Minibinder design against an archaeal ArnR1-like winged helix-turn-helix protein

The surface that the binder covered on this ArnR1-like protein was mostly helical. It ran from a segment near the N-terminus, past a polar patch in the middle of the chain, and along a phenylalanine-rich C-terminal helix and its tail. The binder, a 73-residue minibinder, met it with its second and third helices and the loop between them. All structures and effects on binding described here were computed by modelling the interface, and none was measured.

Target sequence: MKVPQEKQKYRSKGRIFADILKAVQDEGKARTTHILYKSNLSHDRLSKYLINLEESGLLVRTEDGEKVLYEITDKGQRFIAEFKRMEAFADAFGLDI

Starting binder sequence: DEEDEDIDEIVEELSEILDEGEEEADDDEGDIINDLRDIFDEVQKLGLNDEIFVWILKFFAKVIKALLKKAQQ

Structure prediction before any mutation:
């Protein structure tokens, strides 16, 4: 007996950042193609988000020849944890995050 | 510079809203404000770039304004 009154077809920036970090965390060392699949983003959009996450120190980018891998940092793990707390507040006040 | 002004203004607004909430909060509202402060402090320690940080500040402003509006009812 579920009547969805609201559908969220568009994710907020914070949700997208958290989804990317979670995808990288789940893989341990993630290539862009794996992140692309898990984040459900276009390549161009993902590239911009990855730059922001790397600049914030939430991901570390490693280049080994032509291989590019991403790993989550301790800060990235903390961001996921704090984002979950923010989601709980949004839910409690009926706000979209 | 647009980036500097936006961040400073948002931080100032958040601080003012938190101060108003503490002065007018009952015991239950005070616990909520303390939780929000704790989350904000942890997020500040992350050293996020401006784009991510501004988004977070605007989210906190929304939550605190909703709390204060509810308290006035």
């Amino acid at each position: 007996m579920k009547v969805p009154q609201e559908k969220q077809k568009y994710r907020s920036k914070g949700r997208i950042f958290a989804d990317i970090l979670k995808a990288v965390q789940d893989e341990g060392k993630a290539r862009t193609t794996h992140i692309l699949y898990k984040s459900n983003l276009s390549h161009d959009r993902l590239s911009k988000y990855l730059i922001n996450l790397e600049e914030s120190g939430l991901l570390v980018r490693t280049e080994d020849g032509e291989k590019v891998l991403y790993e989550i940092t301790d800060k990235g793990q903390r961001f996921i944890a704090e984002f979950k707390r923010m989601e709980a507040f949004a839910d409690a006040f009926g706000l979209d995050i | 510079d647009e980036e500097d002004e936006d961040i400073d203004e948002i931080v100032e607004e958040l601080s003012e809203i938190l101060d108003e909430g503490e002065e007018e909060a009952d015991d239950d509202e005070g616990d909520i404000i303390n939780d929000l402060r704790d989350i904000f402090d942890e997020v500040q320690k992350l050293g996020l770039n401006d784009e991510i940080f501004v988004w977070i500040l605007k989210f906190f402003a929304k939550v605190i304004k909703a709390l204060l509006k509810k308290a006035q009812q």

In the starting model, the binder's second helix lay along the target's C-terminal helix, from K75 to F89. Its third helix stretched from the target's K13 and F17 to F93 and L95. Each candidate carried one or more swaps in the binder and was compared with the parent sequence, meaning the best design up to that point.

The N49S variant of the binder was predicted to keep its affinity. In the binder's loop, N49 had hydrogen-bonded to target N52 and made a backbone hydrogen bond with target S56. Serine, also small and polar, preserved both. The swap was not kept.

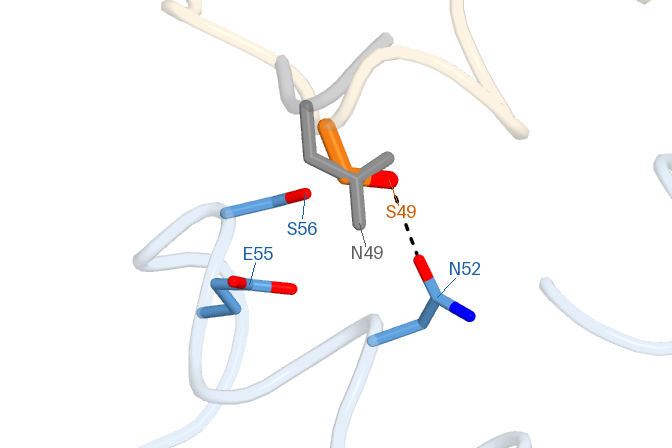
N49S beside target N52, E55 and S56, with the old side chain gray, the new one orange and target residues blue. Throughout, dashed lines are the polar contacts of just the one model drawn; a bond that most other predictions lack is treated as absent in the text.

Carrying W55E, the binder was expected to attach about as firmly as before. The tryptophan in the third helix had touched target S12, K13, G14, F83, M86 and I97, whereas glutamate reached only K13. New contacts elsewhere, including binder I39 with target M86 and binder I56 with target F79, may have compensated. The parent sequence was unchanged.

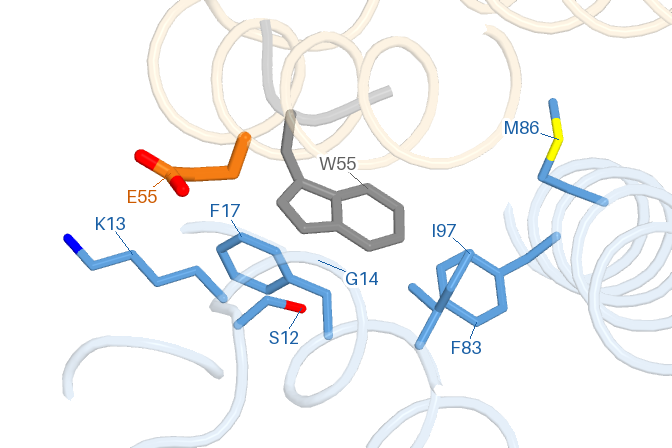
W55E with target S12, K13, G14, F17, F83, M86 and I97.

The computed outcome for L46K+I56T+L67G was a large loss. Binder L46 had rested against target K75, R78 and F79, binder I56 against target M86, and binder L67 against target F93. The candidate could not be placed reliably on the target. Removing so much hydrophobic surface and putting a lysine near basic residues were plausible causes, but no single swap could be blamed.

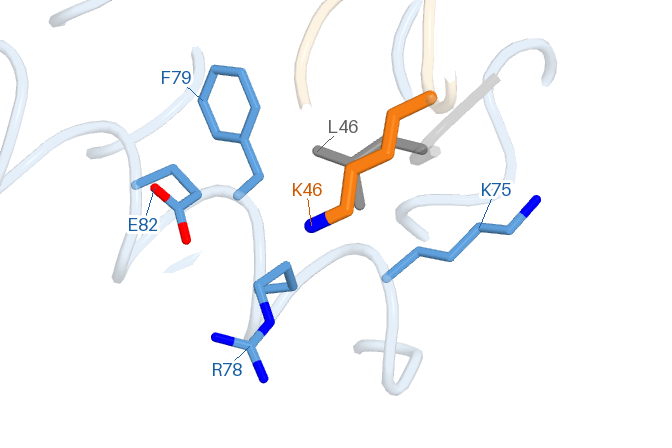
L46K near target K75, R78, F79 and E82, with the variant laid onto the parent's pose.

The E51V variant gained predicted affinity. Near the start of the third helix, E51 had formed a salt bridge with target K13 and a hydrogen bond with target N52. Valine gave these up and simply leaned against N52. Meanwhile binder N49 added hydrogen bonds to target E55 and S56, and binder I52 also reached target N52. A better-seated loop seemed to be worth more than the salt bridge. This candidate became the parent sequence.

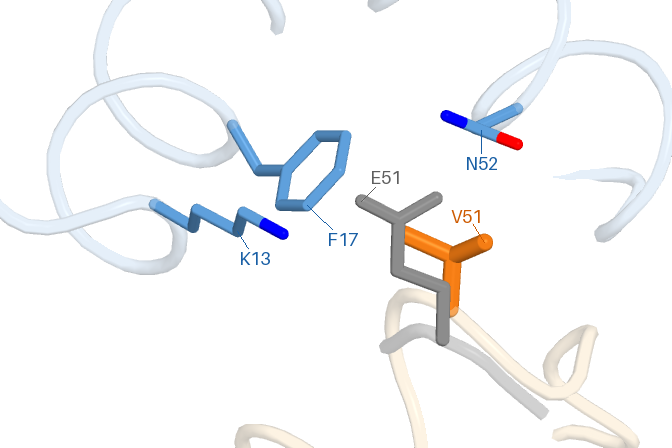
E51V with target K13, F17 and N52.

With I52S, the binder was predicted to hold the target less firmly. The isoleucine had nestled among target F17, N52, L53 and F79, a largely nonpolar pocket. Serine offered only a hydrogen bond to N52, and binder N49 lost its own bond to that residue. The pocket apparently needed a hydrophobic filling, and the swap was dropped.

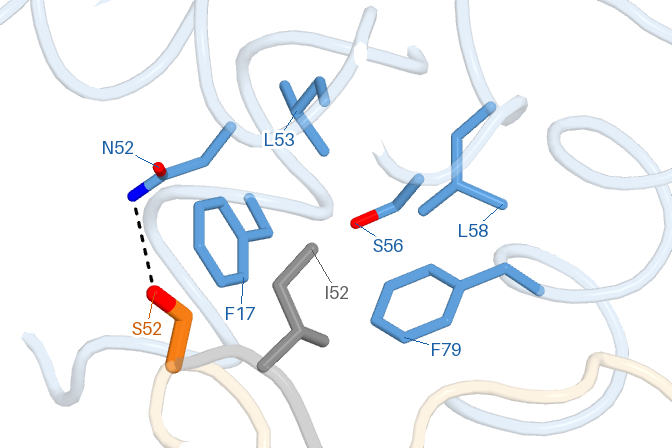
I52S among target F17, N52, L53, S56, L58 and F79.

For L36F+E42R+L67N, the modelled result was a large loss against the parent sequence. Some changes looked helpful: binder F36 reached target F93 as well as F89, and binder R42 turned a like-charge pairing with target E82 into a salt bridge. However, the arginine now sat near target R85, whose salt bridge with binder D38 disappeared. Binder N67 also put a polar group against target F93. Either could have contributed.

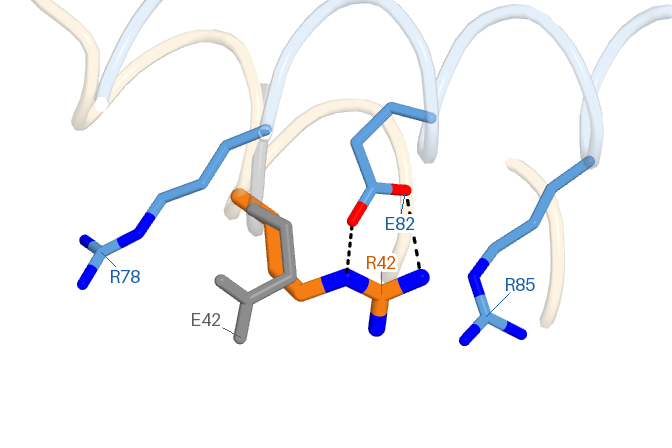
E42R with target R78, E82 and R85.

The E42D+F59H+F60D variant was predicted to lose much of its affinity, and no dependable bound arrangement emerged. Binder E42 had lain against target E82. Both phenylalanines, in the third helix, had covered target M86, with binder F59 also reaching target I97. Polar or charged replacements probably suited that greasy surface poorly, although the swaps were not tested separately.

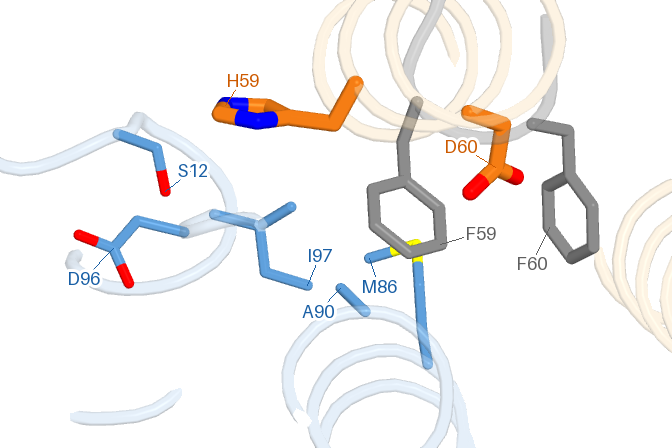
F59H and F60D near target S12, M86, A90, D96 and I97.

Carrying L36N+N49D+L67Y, the binder was expected to attach far less firmly, and its position on the target was again uncertain. The leucines had contacted target F89 and F93, while binder N49 had bonded to target N52, E55 and S56. Aspartate lacks asparagine's side-chain hydrogen-bond donor and would bring a negative charge near target E55. That was one possible cause, alongside the loss of the leucines.

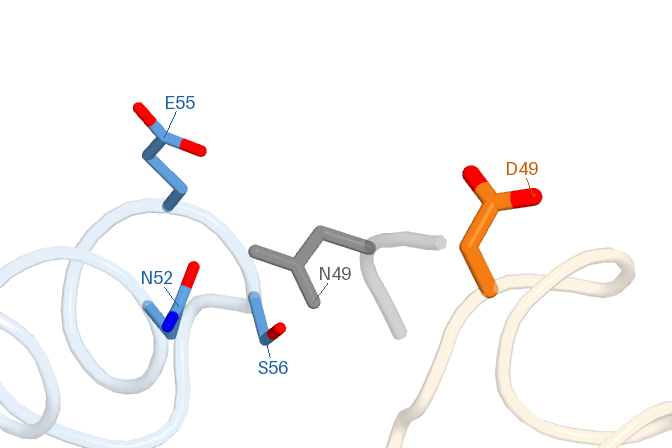
N49D near target N52, E55 and S56, with the variant laid onto the parent's pose.

The predicted outcome for L36I+N49R+W55I was a loss. Binder I36 still met target F89, and binder I55 touched target K13 and F17 in place of the tryptophan's broad patch. Binder R49 found no stable partner, so the asparagine's hydrogen bonds were gone. Since W55E had been tolerated in the starting design, the loop swap was the likelier cause, though this remained an inference.

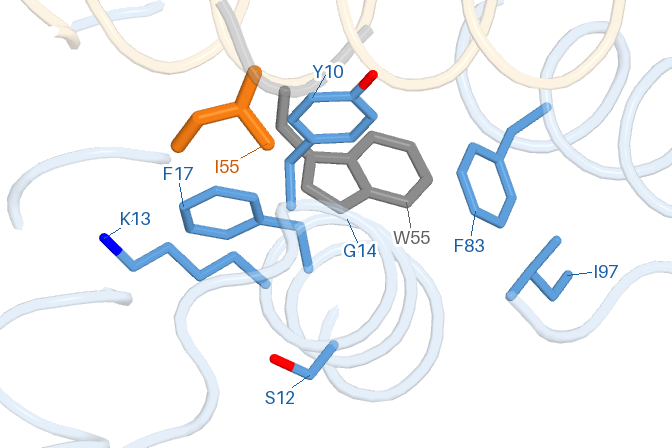
W55I with target Y10, S12, K13, G14, F17, F83 and I97.

The K70R variant kept roughly the same predicted affinity. Near the end of the third helix, the lysine had made no consistent contact, while arginine reached target F93. This added touch at the rim of the interface evidently mattered little, and the swap was not kept.

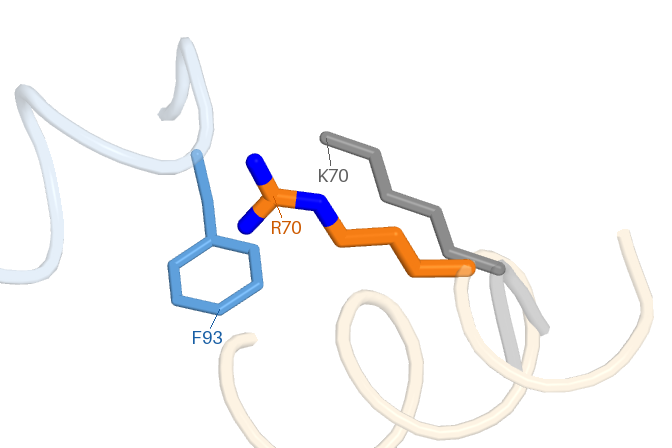
K70R beside target F93.

With G47R+F60L+V63L, the binder was predicted to attach more firmly. Binder R47, in the loop, only grazed target S56 and K75, and binder L60 maintained the contact with target M86. The clearest change was at binder position 63, where valine had touched target L95 and the longer leucine spread across target M86, F89, A90 and F93. Better filling of this hydrophobic patch was a plausible explanation, but no swap was isolated. All three entered the parent sequence.

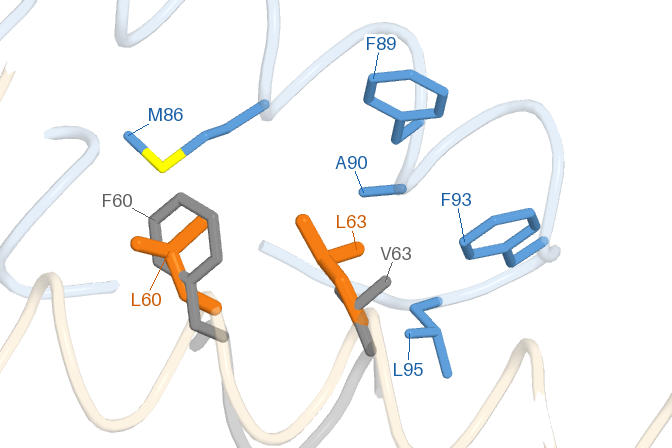
V63L and F60L with target M86, F89, A90, F93 and L95.

The computed outcome for K70R on this new parent sequence was a wash. The lysine by now lay against target F93 and hydrogen-bonded to the backbone of target A92. Arginine kept the ring contact and moved the hydrogen bond to the backbone of F93. The two long basic side chains seemed interchangeable, and lysine stayed.

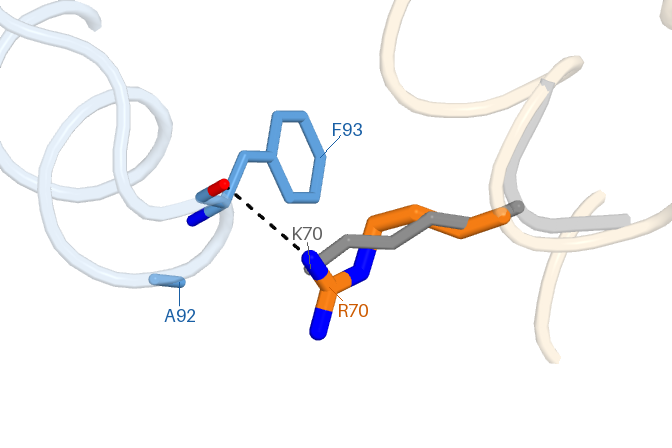
K70R with target A92 and F93.

The E23R+I64M+L67V variant was expected to bind about as well as the parent sequence. Binder positions 23, in the first helix, and 64, in the third, had no lasting contact with the target before or after. Binder V67 met target F93 as the leucine had, while binder L63 lost touch with that ring. The candidate was not carried forward.

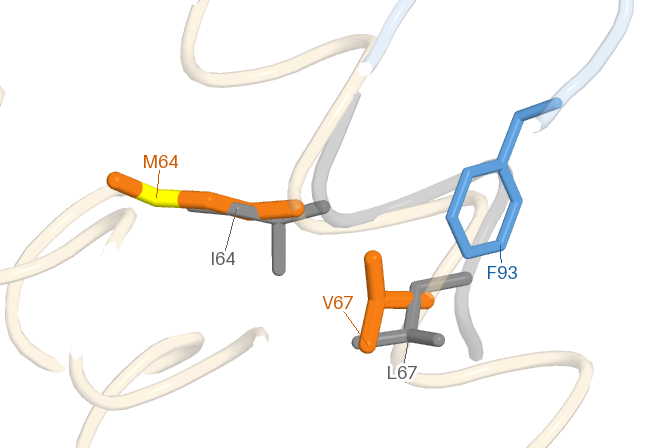
L67V and I64M near target F93.

Carrying D38S+N49S+K62Y, the binder was predicted to attach far less firmly. Binder S38 could not reproduce the salt bridge to target R85, although binder D35 formed one instead. Binder S49 bonded only to target S56, giving up N52 and E55, and binder Y62 gained a fuller contact with target L95. N49S had been neutral in the starting design, so either the other swaps did the harm or the asparagine had become more important with its added bonds.

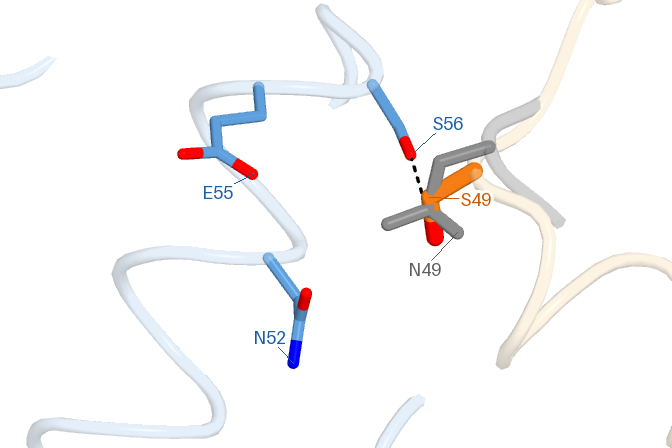
N49S with target N52, E55 and S56.

For L67V alone, the modelled outcome was a gain. Valine, like leucine, sat against target F93, but its surroundings shifted. Binder I32 reached F93 as binder L63 and A66 left it, L63 picked up target L95, and binder E42 formed a salt bridge with target R78. The smaller side chain may have let the helices settle differently, though the contacts did not explain why it had brought no gain alongside E23R+I64M. L67V joined the parent sequence.

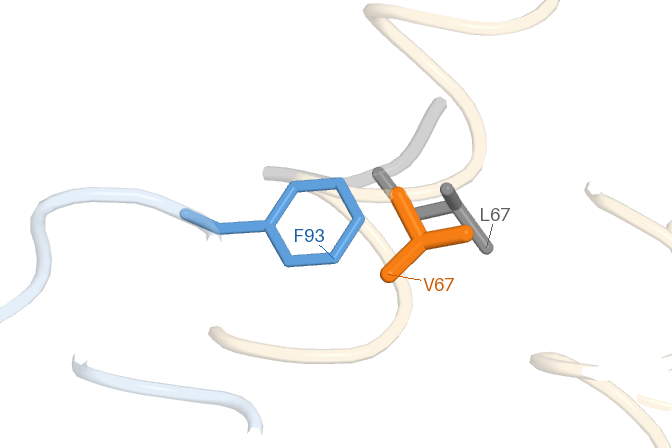
L67V against target F93.

The D35W+I39Q+V51L variant suffered a large drop in predicted affinity and had no trustworthy bound model. In the second helix, binder D35 had touched target F89, and binder I39 had lain across target R85, M86 and F89. Binder V51 had leaned on target N52. A polar glutamine at the center of the hydrophobic face was a likely problem, but the added bulk at the other two positions could also have interfered.

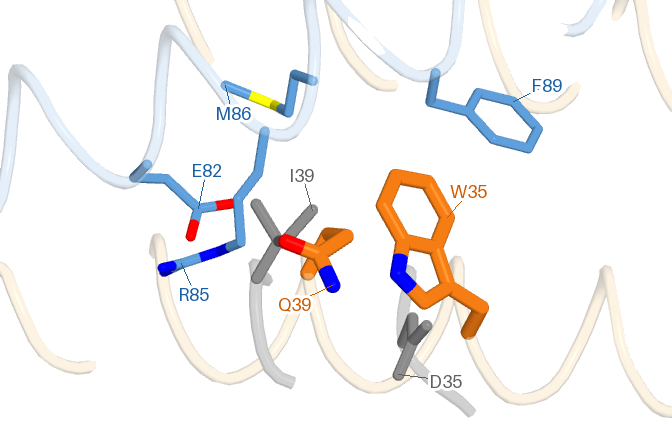
I39Q and D35W near target E82, R85, M86 and F89.

With L48F, the binder was expected to hold the target far less firmly. The loop leucine had tucked against target S56, L58 and F79, whereas phenylalanine made no stable contact. Binder L46 also lost target F79, and binder N49 lost its hydrogen bonds to target N52 and E55. The ring was probably too bulky for the recess and displaced the loop. The swap was dropped.

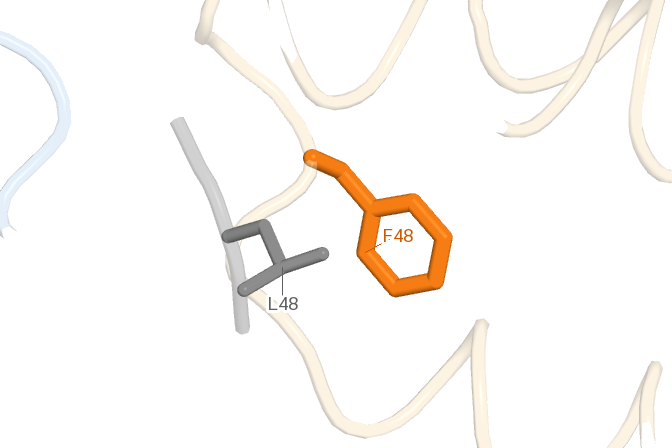
L48F, with the parent binder laid onto the variant's pose.

The best design overall carried G47R+E51V+F60L+V63L+L67V. It was predicted to bind far better than the starting design, with a confidently modelled interface.

Final binder sequence: DEEDEDIDEIVEELSEILDEGEEEADDDEGDIINDLRDIFDEVQKLRLNDVIFVWILKFLAKLIKAVLKKAQQ

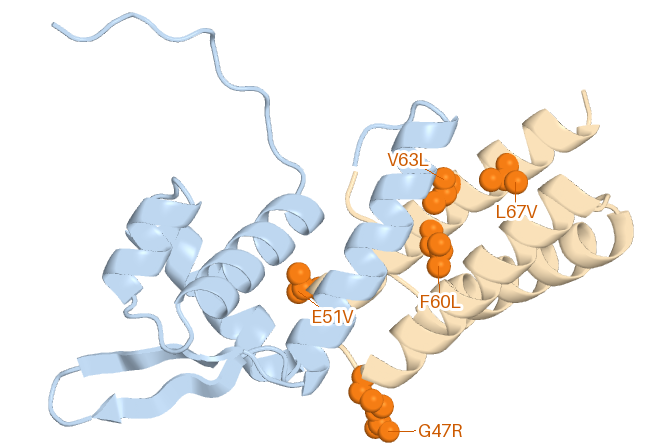
The final complex, with the target pale blue, the binder pale orange and the side chains that differ from the start as orange spheres.

The predictions favored a binder that covered the target's nonpolar surface with closely fitting, mostly aliphatic side chains. The clearest cases were leucine at binder position 48, against target L58 and F79, and isoleucine at 52, against target F17, L53 and F79. Valine was preferred to glutamate at binder position 51 and to leucine at 67. Binder L36, I39, L46, I56, F59, L60 and L63 covered the target stretch from F79 to I97, although these were only tested in combinations. Binder positions 55 and 70 tolerated the single swaps tried.

Among polar contacts, the favored design kept binder N49 bonded to target N52, E55 and S56, binder D38 paired with target R85, and binder E42 paired with target R78. The predictions argued against an aromatic ring at binder position 48, a small polar residue at 52 and, less certainly, a charge at 49 or polar replacements along the hydrophobic face.